Interviewer: A binder for this site has to cover greasy side chains while satisfying the charged and polar groups around them. How does that look on this target, a thioredoxin family protein from Rhodococcus?

Designer: Two helices supply most of the surface, with nearby strands and loops completing it. Aromatic and aliphatic side chains need greasy partners, but glutamates, an arginine and several glutamines lie close by. A side chain that suits one spot can be wrong a few ångströms away.

Interviewer: Here are the two chains we start from, the binder being a nanobody.
Target sequence: MTPDEFTQREFTQRIIQSPRPSIVVFGITEERTTRDTVQAAREFATGTTYRVHVIDIGHSAELAEEFLIMASPTIVVIHQGTPVAQATGSQSVEEIARLTAGAAQ
Starting binder, the first baseline: QVQLQESGGGLVQPGGSLRLSCAASGSDISINWIGWYRQAPGKQREPVAISLTDGSTEYAEPVKGRFTISRDNAQNKVYLQMNSLKPEDTAVYYCWLLNLRRFRASWGQGTQVTVSS

Backbone model:
């Protein structure tokens, strides 16, 4: 199964233009740390208004370069076109929750 | 750091046109996504038009075919040409810039557009 390619237009259409907040996980999807973080983000998002987006930095190299992604995974929380929090490295469900709670303030 | 100054808002009759302008300082718009959001009273701020670094543009469905975004990278300005205006376009329009490398958005103070008969 090949990860979807994310272009600038797709990022805009699916994330920036979304009325719902987004948790965006940039990473190498073959890596355990990225997969664990994606699972944690999806578990956190269940029952919330958050949407989770996974962007494989190998399949979306142009986008990763535009955002200067230097670490896998890199997690960005976006509310209404504004990045409100970010973290690097593997994240647990609890760490995702803290990241989003800090952003709400 | 980044400052965005909107101008061109005002009162206009339905079917009329306005051109909004946004002057940016403290950042080079050629390497950033830049565009326009709007917020009507009691509603969530929503994107209207976005100009991307690859030359493409994105528009919200309610404004497609009526609004045109353009940028002038040399003057560090972005514009929104609004034609065939409707009462539902009444809102405060904000210039918005996303610094991709820093994961940081900047907002203007907003300019009021009122479409009223």
């Amino acid at each position: 199964m090949t990860p979807d390619e994310f272009t600038q237009r797709e990022f805009t259409q699916r994330i920036i233009q979304s009325p719902r907040p987004s948790i965006v996980v940039f990473g190498i999807t073959e890596e355990r740390t990225t997969r664990d973080t994606v699972q944690a983000a999806r578990e956190f998002a269940t029952g919330t208004t958050y949407r989770v987006h996974v962007i494989d930095i190998g399949h979306s190299a142009e986008l990763a370069e535009e955002f200067l992604i230097m670490a896998s995974p890199t997690i960005v929380v976006i509310h209404q076109g504004t990045p409100v929090a970010q973290a690097t490295g593997s994240q647990s469900v609890e760490e995702i929750a803290r990241l989003t709670a800090g952003a709400a303030q | 750091q980044v400052q965005l100054q909107e101008s061109g808002g005002g009162l206009v009759q339905p079917g009329g046109s306005l051109r909004l302008s946004c002057a940016a300082s403290g950042s080079d718009i050629s390497i950033n996504w830049i565009g326009w959001y709007r917020q009507a009273p009691g509603k969530q701020r929503e994107p209207v038009a976005i100009s991307l670094t690859d030359g493409s543009t994105e528009y919200a469905e309610p404004v497609k075919g009526r609004f045109t975004i353009s940028r002038d990278n040399a003057q560090n300005k972005v514009y929104l040409q609004m034609n065939s205006l409707k009462p539902e376009d009444t809102a405060v329009y904000y210039c918005w810039l996303l610094n991709l490398r820093r994961f940081r958005a900047s907002w203007g103070q907003g300019t009021q557009v009122t479409v009223s008969s």

Designer: Residues are numbered sequentially along each chain, not by an antibody scheme. Everything I describe, poses and effects on binding alike, is computed from predicted structures and their interfaces; none of it is measured.

Interviewer: Take the mutant with isoleucine in place of Leu52 and lysine in place of Arg101. Would it lose grip on the target?

Designer: Yes, its predicted grip loosens greatly, so the baseline stays. In the baseline, Leu52 in CDR2 lies against the target's Gln8 and Arg9, and Arg101 in CDR3 touches the target's Leu68. The mutant's pose is too uncertain to read new contacts from. Both mutations are chemically mild, and nothing here separates them or explains so large a drop.

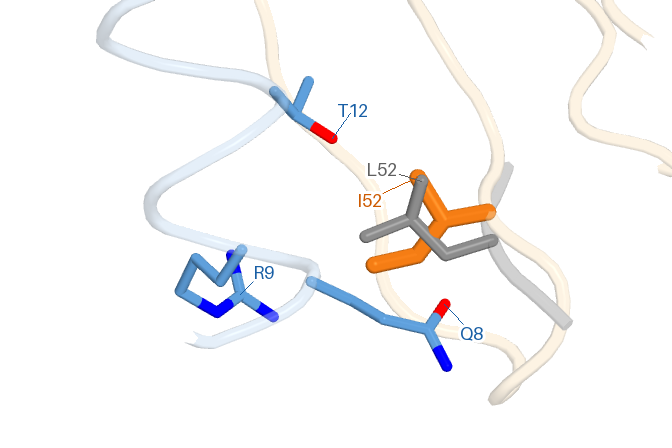
Isoleucine in place of the binder's Leu52, in orange over the old gray side chain, with the target's Gln8, Arg9 and Thr12 in blue. Dashes in these pictures mark polar contacts in a single prediction; only those that persist from model to model count as bonds in the text.

Interviewer: Next, valine in place of Leu100. Can you tell me whether that mutation damages the interface?

Designer: Yes, binding likely suffers, and by a large margin; the baseline keeps its leucine. Leu100, in CDR3, rests on Glu66 and Phe67 of the target. In the mutant, Val100 sits against the target's Thr82 and Pro83 instead. Both side chains are greasy, so polarity isn't the issue. The lost contact with Phe67 is a plausible part of the cost.

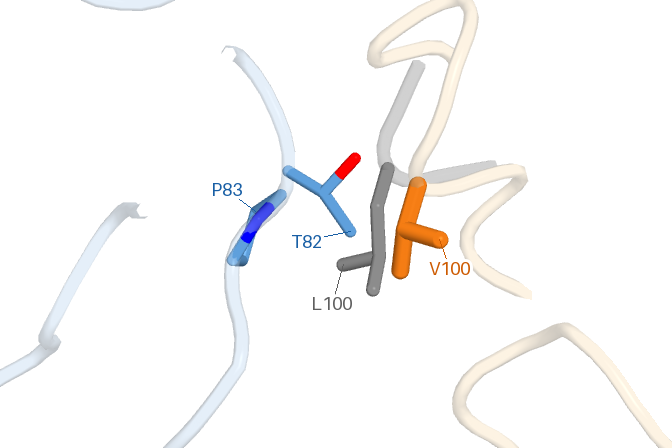
Valine in place of the binder's Leu100, with the old binder laid onto the new pose and the target's Thr82 and Pro83 shown.

Interviewer: We have to decide which designs to keep. Should the mutant with leucine in place of Phe103 bind worse than the baseline?

Designer: Yes, it's predicted to bind worse, so Phe103 stays. This CDR3 side chain reaches six target residues: Phe26, Phe67, Ile69, Val76, Pro83 and Gln86. Leu103 keeps the last three and Phe67, but loses Phe26 and Ile69. Leucine is smaller and has no aromatic ring, so it probably fills this greasy area less well.

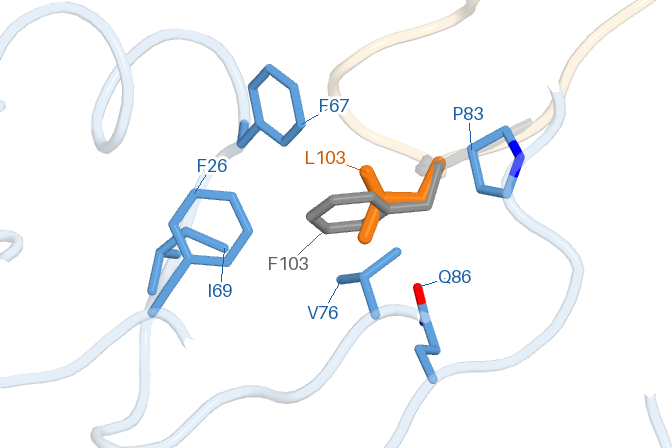
Leucine in place of the binder's Phe103, with the target's Phe26, Phe67, Ile69, Val76, Pro83 and Gln86.

Interviewer: Now three mutations in CDR2: tyrosine in place of Ile50, asparagine in place of Thr53 and asparagine in place of Asp54. Does this mutant lose grip?

Designer: Yes, its grip is expected to loosen, and the baseline is unchanged. Yet several contacts look richer. Ile50 touches only the target's Thr12, while Tyr50 adds Ile16 and Gln17. Thr53 hydrogen-bonds to Gln8 through both backbone and side chain; Asn53 keeps only side-chain bonds, to Gln8 and Glu66. Asn54 still touches Gln8 and now hydrogen-bonds to it. On the other side, Leu52 and Ser56 lose contact with the target's Arg9. These contacts don't clearly explain the result, and the three mutations can't be told apart.

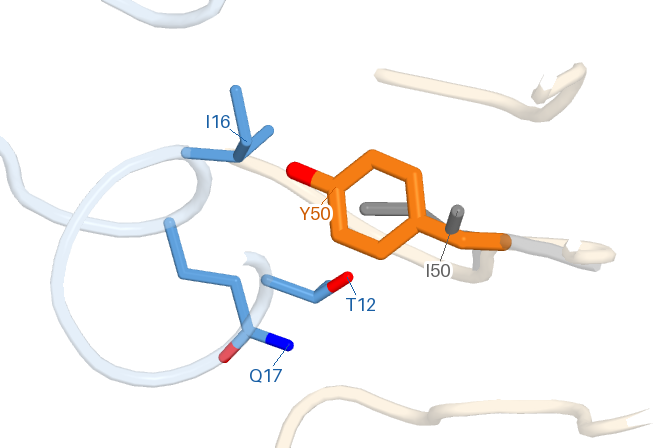
Tyrosine in place of the binder's Ile50, with the target's Thr12, Ile16 and Gln17.

Interviewer: What about asparagine in place of Leu52 together with leucine in place of Phe103? Does that pair damage the interface?

Designer: No, it likely benefits binding, and this mutant becomes the baseline. Asn52 still touches the target's Gln8 and adds a hydrogen bond to Thr12, though it gives up Arg9. Leu103 keeps Val76, Pro83 and Gln86. Trp33, in CDR1, also shifts its hydrogen bond from Gln8 to Thr12. Leucine at 103 was predicted to be worse alone, so the gain seems to need Asn52, whose polar side chain plausibly suits Gln8 and Thr12. Asn52 hasn't been tried by itself, though.

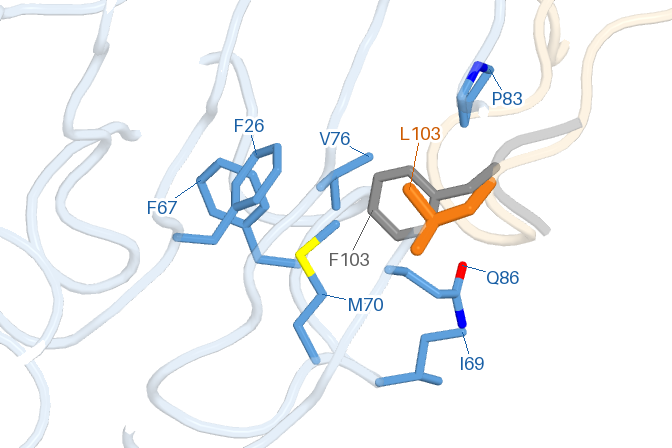
Leucine in place of the binder's Phe103 in the paired mutant, with the target's Phe26, Phe67, Ile69, Met70, Val76, Pro83 and Gln86.

Interviewer: On that new baseline, consider glutamine in place of Leu98. Should it bind worse?

Designer: Yes, far worse than the baseline by prediction, so Leu98 remains. In CDR3, it lies against the target's Phe11, Ile16 and Pro83, all nonpolar. Glutamine is similar in length but polar, and it probably pays a price for being buried there. The mutant's pose isn't reliable enough to show where Gln98 goes.

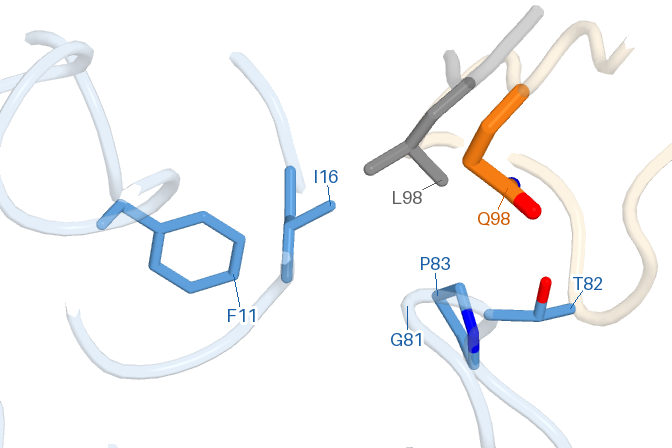
Glutamine in place of the binder's Leu98, with the target's Phe11, Ile16, Gly81, Thr82 and Pro83.

Interviewer: Then a triple mutant: tyrosine in place of Trp33, methionine in place of Leu100 and tyrosine in place of Arg101. Would its grip weaken?

Designer: Yes, a large loss of grip is predicted, and none of the three is kept. Trp33 touches the target's Gln8, Phe11, Ile16, Leu63 and Glu66 and hydrogen-bonds to Thr12. Tyr33 keeps Phe11 and Ile16 and hydrogen-bonds to Glu66 instead. Met100 holds on to Phe11 and trades Glu66 for Phe67. Arg101 forms salt bridges with the target's Glu65 and Glu66; Tyr101 touches Glu66, Phe67 and Leu68 but has no charge to offer. That lost charge may contribute, but the mutant can't assign shares.

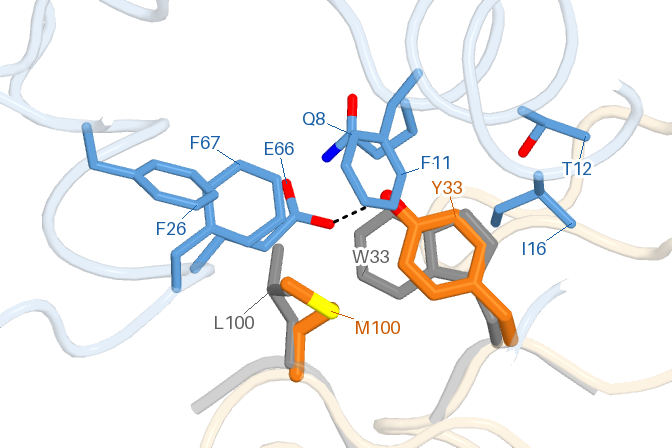
Tyrosine in place of the binder's Trp33 and methionine in place of Leu100, with the target's Gln8, Phe11, Thr12, Ile16, Phe26, Glu66 and Phe67.

Interviewer: Back to CDR2, with isoleucine in place of Thr53 and aspartate in place of Glu58. Do these mutations damage the interface?

Designer: No, binding likely holds at about the same level, and the baseline isn't replaced. Ile53 keeps the backbone hydrogen bond to the target's Gln8, loses the side-chain one and touches Glu66. Asp58 is shorter than glutamate but equally negative. It keeps the salt bridge with the target's Arg9 and the hydrogen bond to Gln13, which probably helps the pair hold level.

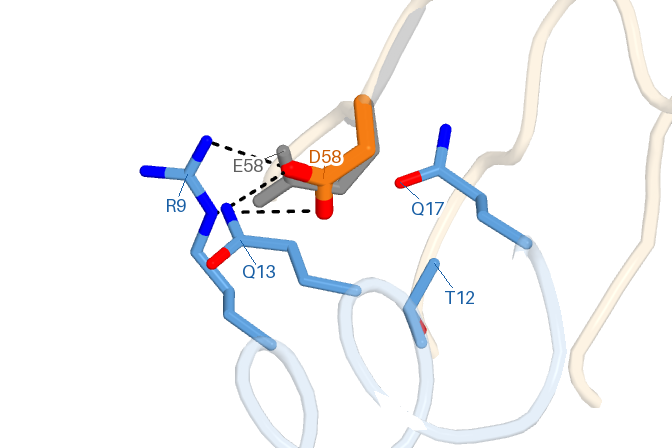
Aspartate in place of the binder's Glu58, with the target's Arg9, Thr12, Gln13 and Gln17.

Interviewer: And threonine in place of Arg104? Should that mutant bind worse than the baseline?

Designer: No, about the same is expected, so the baseline keeps Arg104 for now. This CDR3 residue only grazes the target's Pro83, and Thr104 does likewise. With so little contact to lose, a small effect is unsurprising, although Trp33 does give up its contact with Glu66.

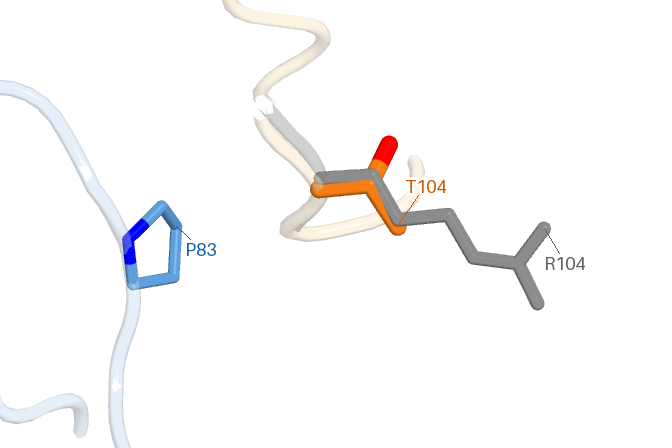
Threonine in place of the binder's Arg104, with the target's Pro83.

Interviewer: Let's pair aspartate in place of Tyr59 with valine in place of Leu98. Does the mutant lose grip?

Designer: Yes, its predicted grip loosens greatly, and the baseline stands. Residue 59, in CDR2, makes only marginal contact with the target's Gln17 before and after. Val98 keeps Pro83 but loses Phe11 and Ile16, probably because it is shorter than leucine. That makes position 98 the likelier source of trouble, but Asp59 isn't cleared, as it was never tested alone.

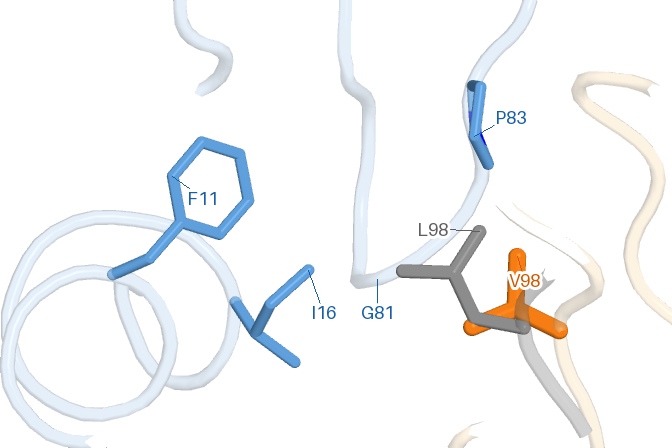
Valine in place of the binder's Leu98, with the target's Phe11, Ile16, Gly81 and Pro83.

Interviewer: What of alanine in place of Ile50? Is the interface damaged?

Designer: Yes, binding likely suffers badly, so Ile50 stays. It lies against the target's Thr12 and Ile16, whereas Ala50 makes only faint contact with Thr12 and Gln17. The likeliest reason is lost greasy bulk. Around it, Trp33 also loses its hydrogen bond to Thr12, and Leu100 exchanges Phe11 for Phe67.

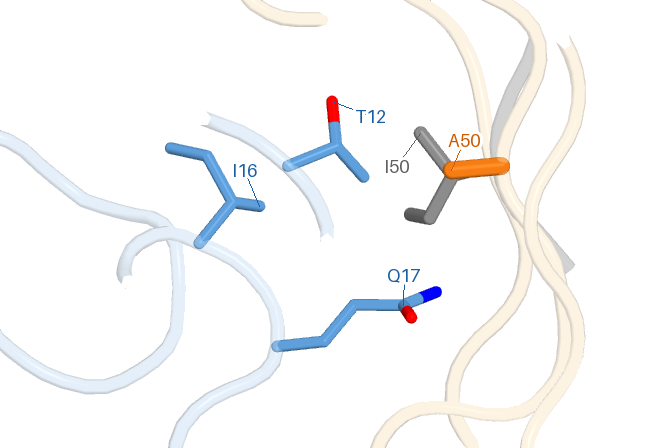
Alanine in place of the binder's Ile50, with the target's Thr12, Ile16 and Gln17.

Interviewer: Now methionine in place of Arg101, with nothing else changed. Would that bind worse?

Designer: Yes, far worse than the baseline in the predictions, and Arg101 is retained. Arg101 pairs with the target's Glu65 and Glu66 through salt bridges and hydrogen-bonds to the backbone of Glu65. Met101 has only slight contact with Thr12, Ile16 and Gly81. Methionine is long but uncharged, so it can't replace those salt bridges, which probably accounts for much of the loss.

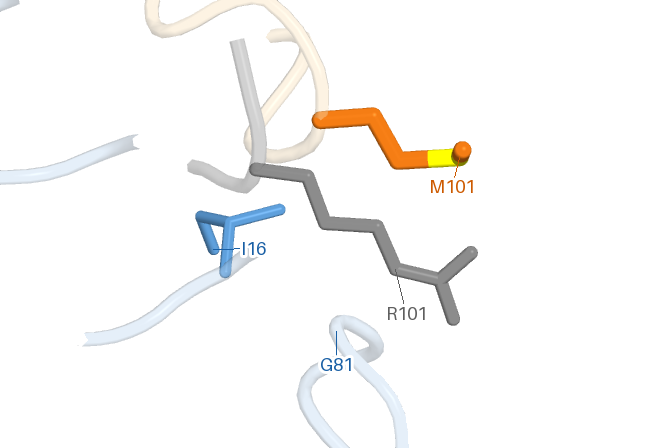
Methionine in place of the binder's Arg101, with the old binder laid onto the new pose and the target's Ile16 and Gly81 shown.

Interviewer: Try valine in place of Leu100 again, this time on the current baseline with Asn52 and Leu103. Does it lose grip?

Designer: No, its grip is predicted to tighten, and Val100 joins the baseline. Here it keeps the target's Glu66 and exchanges Phe11 for Phe67. Trp33 now hydrogen-bonds to Gln8 and Glu66 and touches Phe67, though it gives up its bond to Thr12. The same mutation was far worse on the starting design, where contact with Phe67 was lost. The surroundings evidently matter, and the smaller side chain may simply fit better in this version.

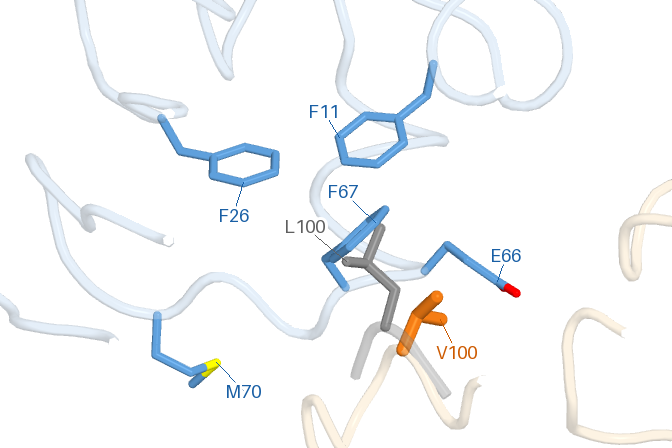
Valine in place of the binder's Leu100 on the updated baseline, with the target's Phe11, Phe26, Glu66, Phe67 and Met70.

Interviewer: Next, arginine in place of Ile31, histidine in place of Asn99 and threonine in place of Arg104. Does this combination damage the interface?

Designer: No, it likely benefits binding, and all three mutations enter the baseline. The contacts give little direct reason. Residues 31 in CDR1 and 99 in CDR3 have no steady contact with the target before or after, and residue 104 still just grazes Pro83. Elsewhere, Tyr37 gains a hydrogen bond to the backbone of Ile16 and Gln44 gains one to Gln80, while Leu103 loses Val76 and Gln86. Thr104 alone made little difference on an earlier baseline, so the credit stays with the group.

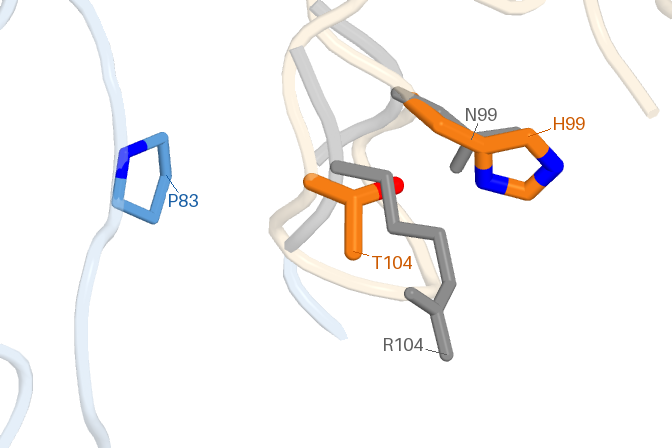
Threonine in place of the binder's Arg104 and histidine in place of Asn99, with the target's Pro83.

Interviewer: Then threonine in place of Asn52 and histidine in place of Glu58. Should this mutant bind worse?

Designer: No, about the same as the baseline, by prediction, so Asn52 and Glu58 stay. Thr52 hydrogen-bonds to the target's Gln8 but loses the bond to Thr12. His58 still touches Arg9 and Thr12, but the salt bridge with Arg9 and the hydrogen bond to Gln13 are gone. One might expect a penalty for that. New contacts from Tyr37 to Gln80 and from the backbone of Arg102 to Gln86 may compensate, but that is uncertain.

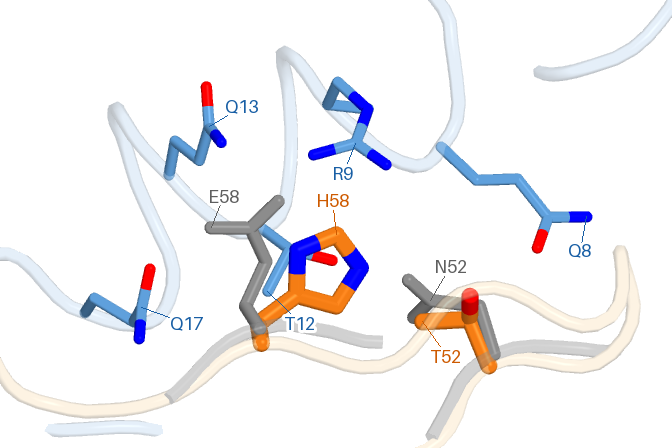
Histidine in place of the binder's Glu58 and threonine in place of Asn52, with the target's Gln8, Arg9, Thr12, Gln13 and Gln17.

Interviewer: And aspartate in place of Thr57 with leucine in place of Trp96? Does its grip loosen?

Designer: Yes, greatly, according to the predictions, and the baseline remains. Thr57, in CDR2, hydrogen-bonds to the target's Arg9 through its backbone. Trp96, in CDR3, covers Ile16 and Gly81 and hydrogen-bonds to the backbone of Gly81. Leucine is smaller and can't make that side-chain bond, a likely part of the loss. The mutant's pose is unreliable, and the two mutations aren't separated.

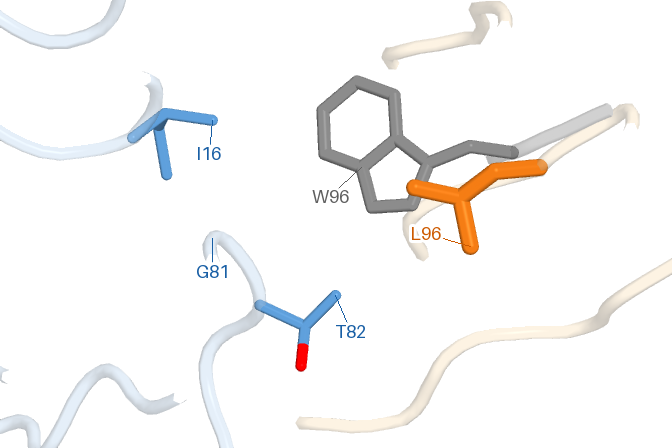
Leucine in place of the binder's Trp96, with the target's Ile16, Gly81 and Thr82.

Interviewer: Which design stands at the end, and how does it differ from the start?

Designer: The overall best carries Arg31, Asn52, His99, Val100, Leu103 and Thr104, and is predicted to bind far better than the starting design.
Final binder: QVQLQESGGGLVQPGGSLRLSCAASGSDISRNWIGWYRQAPGKQREPVAISNTDGSTEYAEPVKGRFTISRDNAQNKVYLQMNSLKPEDTAVYYCWLLHVRRLTASWGQGTQVTVSS

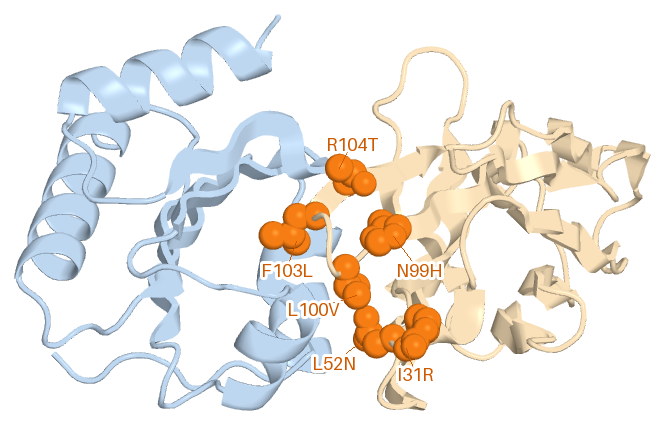
The whole final complex, with the target in pale blue, the binder in pale orange and the side chains that differ from the start as orange spheres.

Interviewer: So what does this target want from a binder?

Designer: The predictions favor a greasy core with polar groups at the right places around it. At 98, leucine suits the patch formed by Phe11, Ile16 and Pro83; polar glutamine is far worse, and valine comes out far worse in a pair. At 50, isoleucine is favored: alanine is too small, and tyrosine does worse, though only alongside two other mutations. Keep Trp96 for Ile16 and Gly81, and Trp33 for the helices, with the caution that both were replaced only in combinations.

Arg101 is worth protecting near Glu65 and Glu66. Methionine alone is far worse, and the combinations with lysine or tyrosine also fail. Still, the final model shows Arg101 touching only Leu68, so the salt bridges may not be the whole story.

At 52, a small polar side chain looks suitable beside Gln8 and Thr12, with asparagine and threonine both tolerated in their pairs. Position 58 is more forgiving than its contacts suggest. Positions 100 and 103 depend on context: valine and leucine there are favored in the final design, yet each is worse when made alone on the start. So avoid polar groups in the greasy core, avoid trimming Ile50, and retest a rejected mutation when its neighbors change.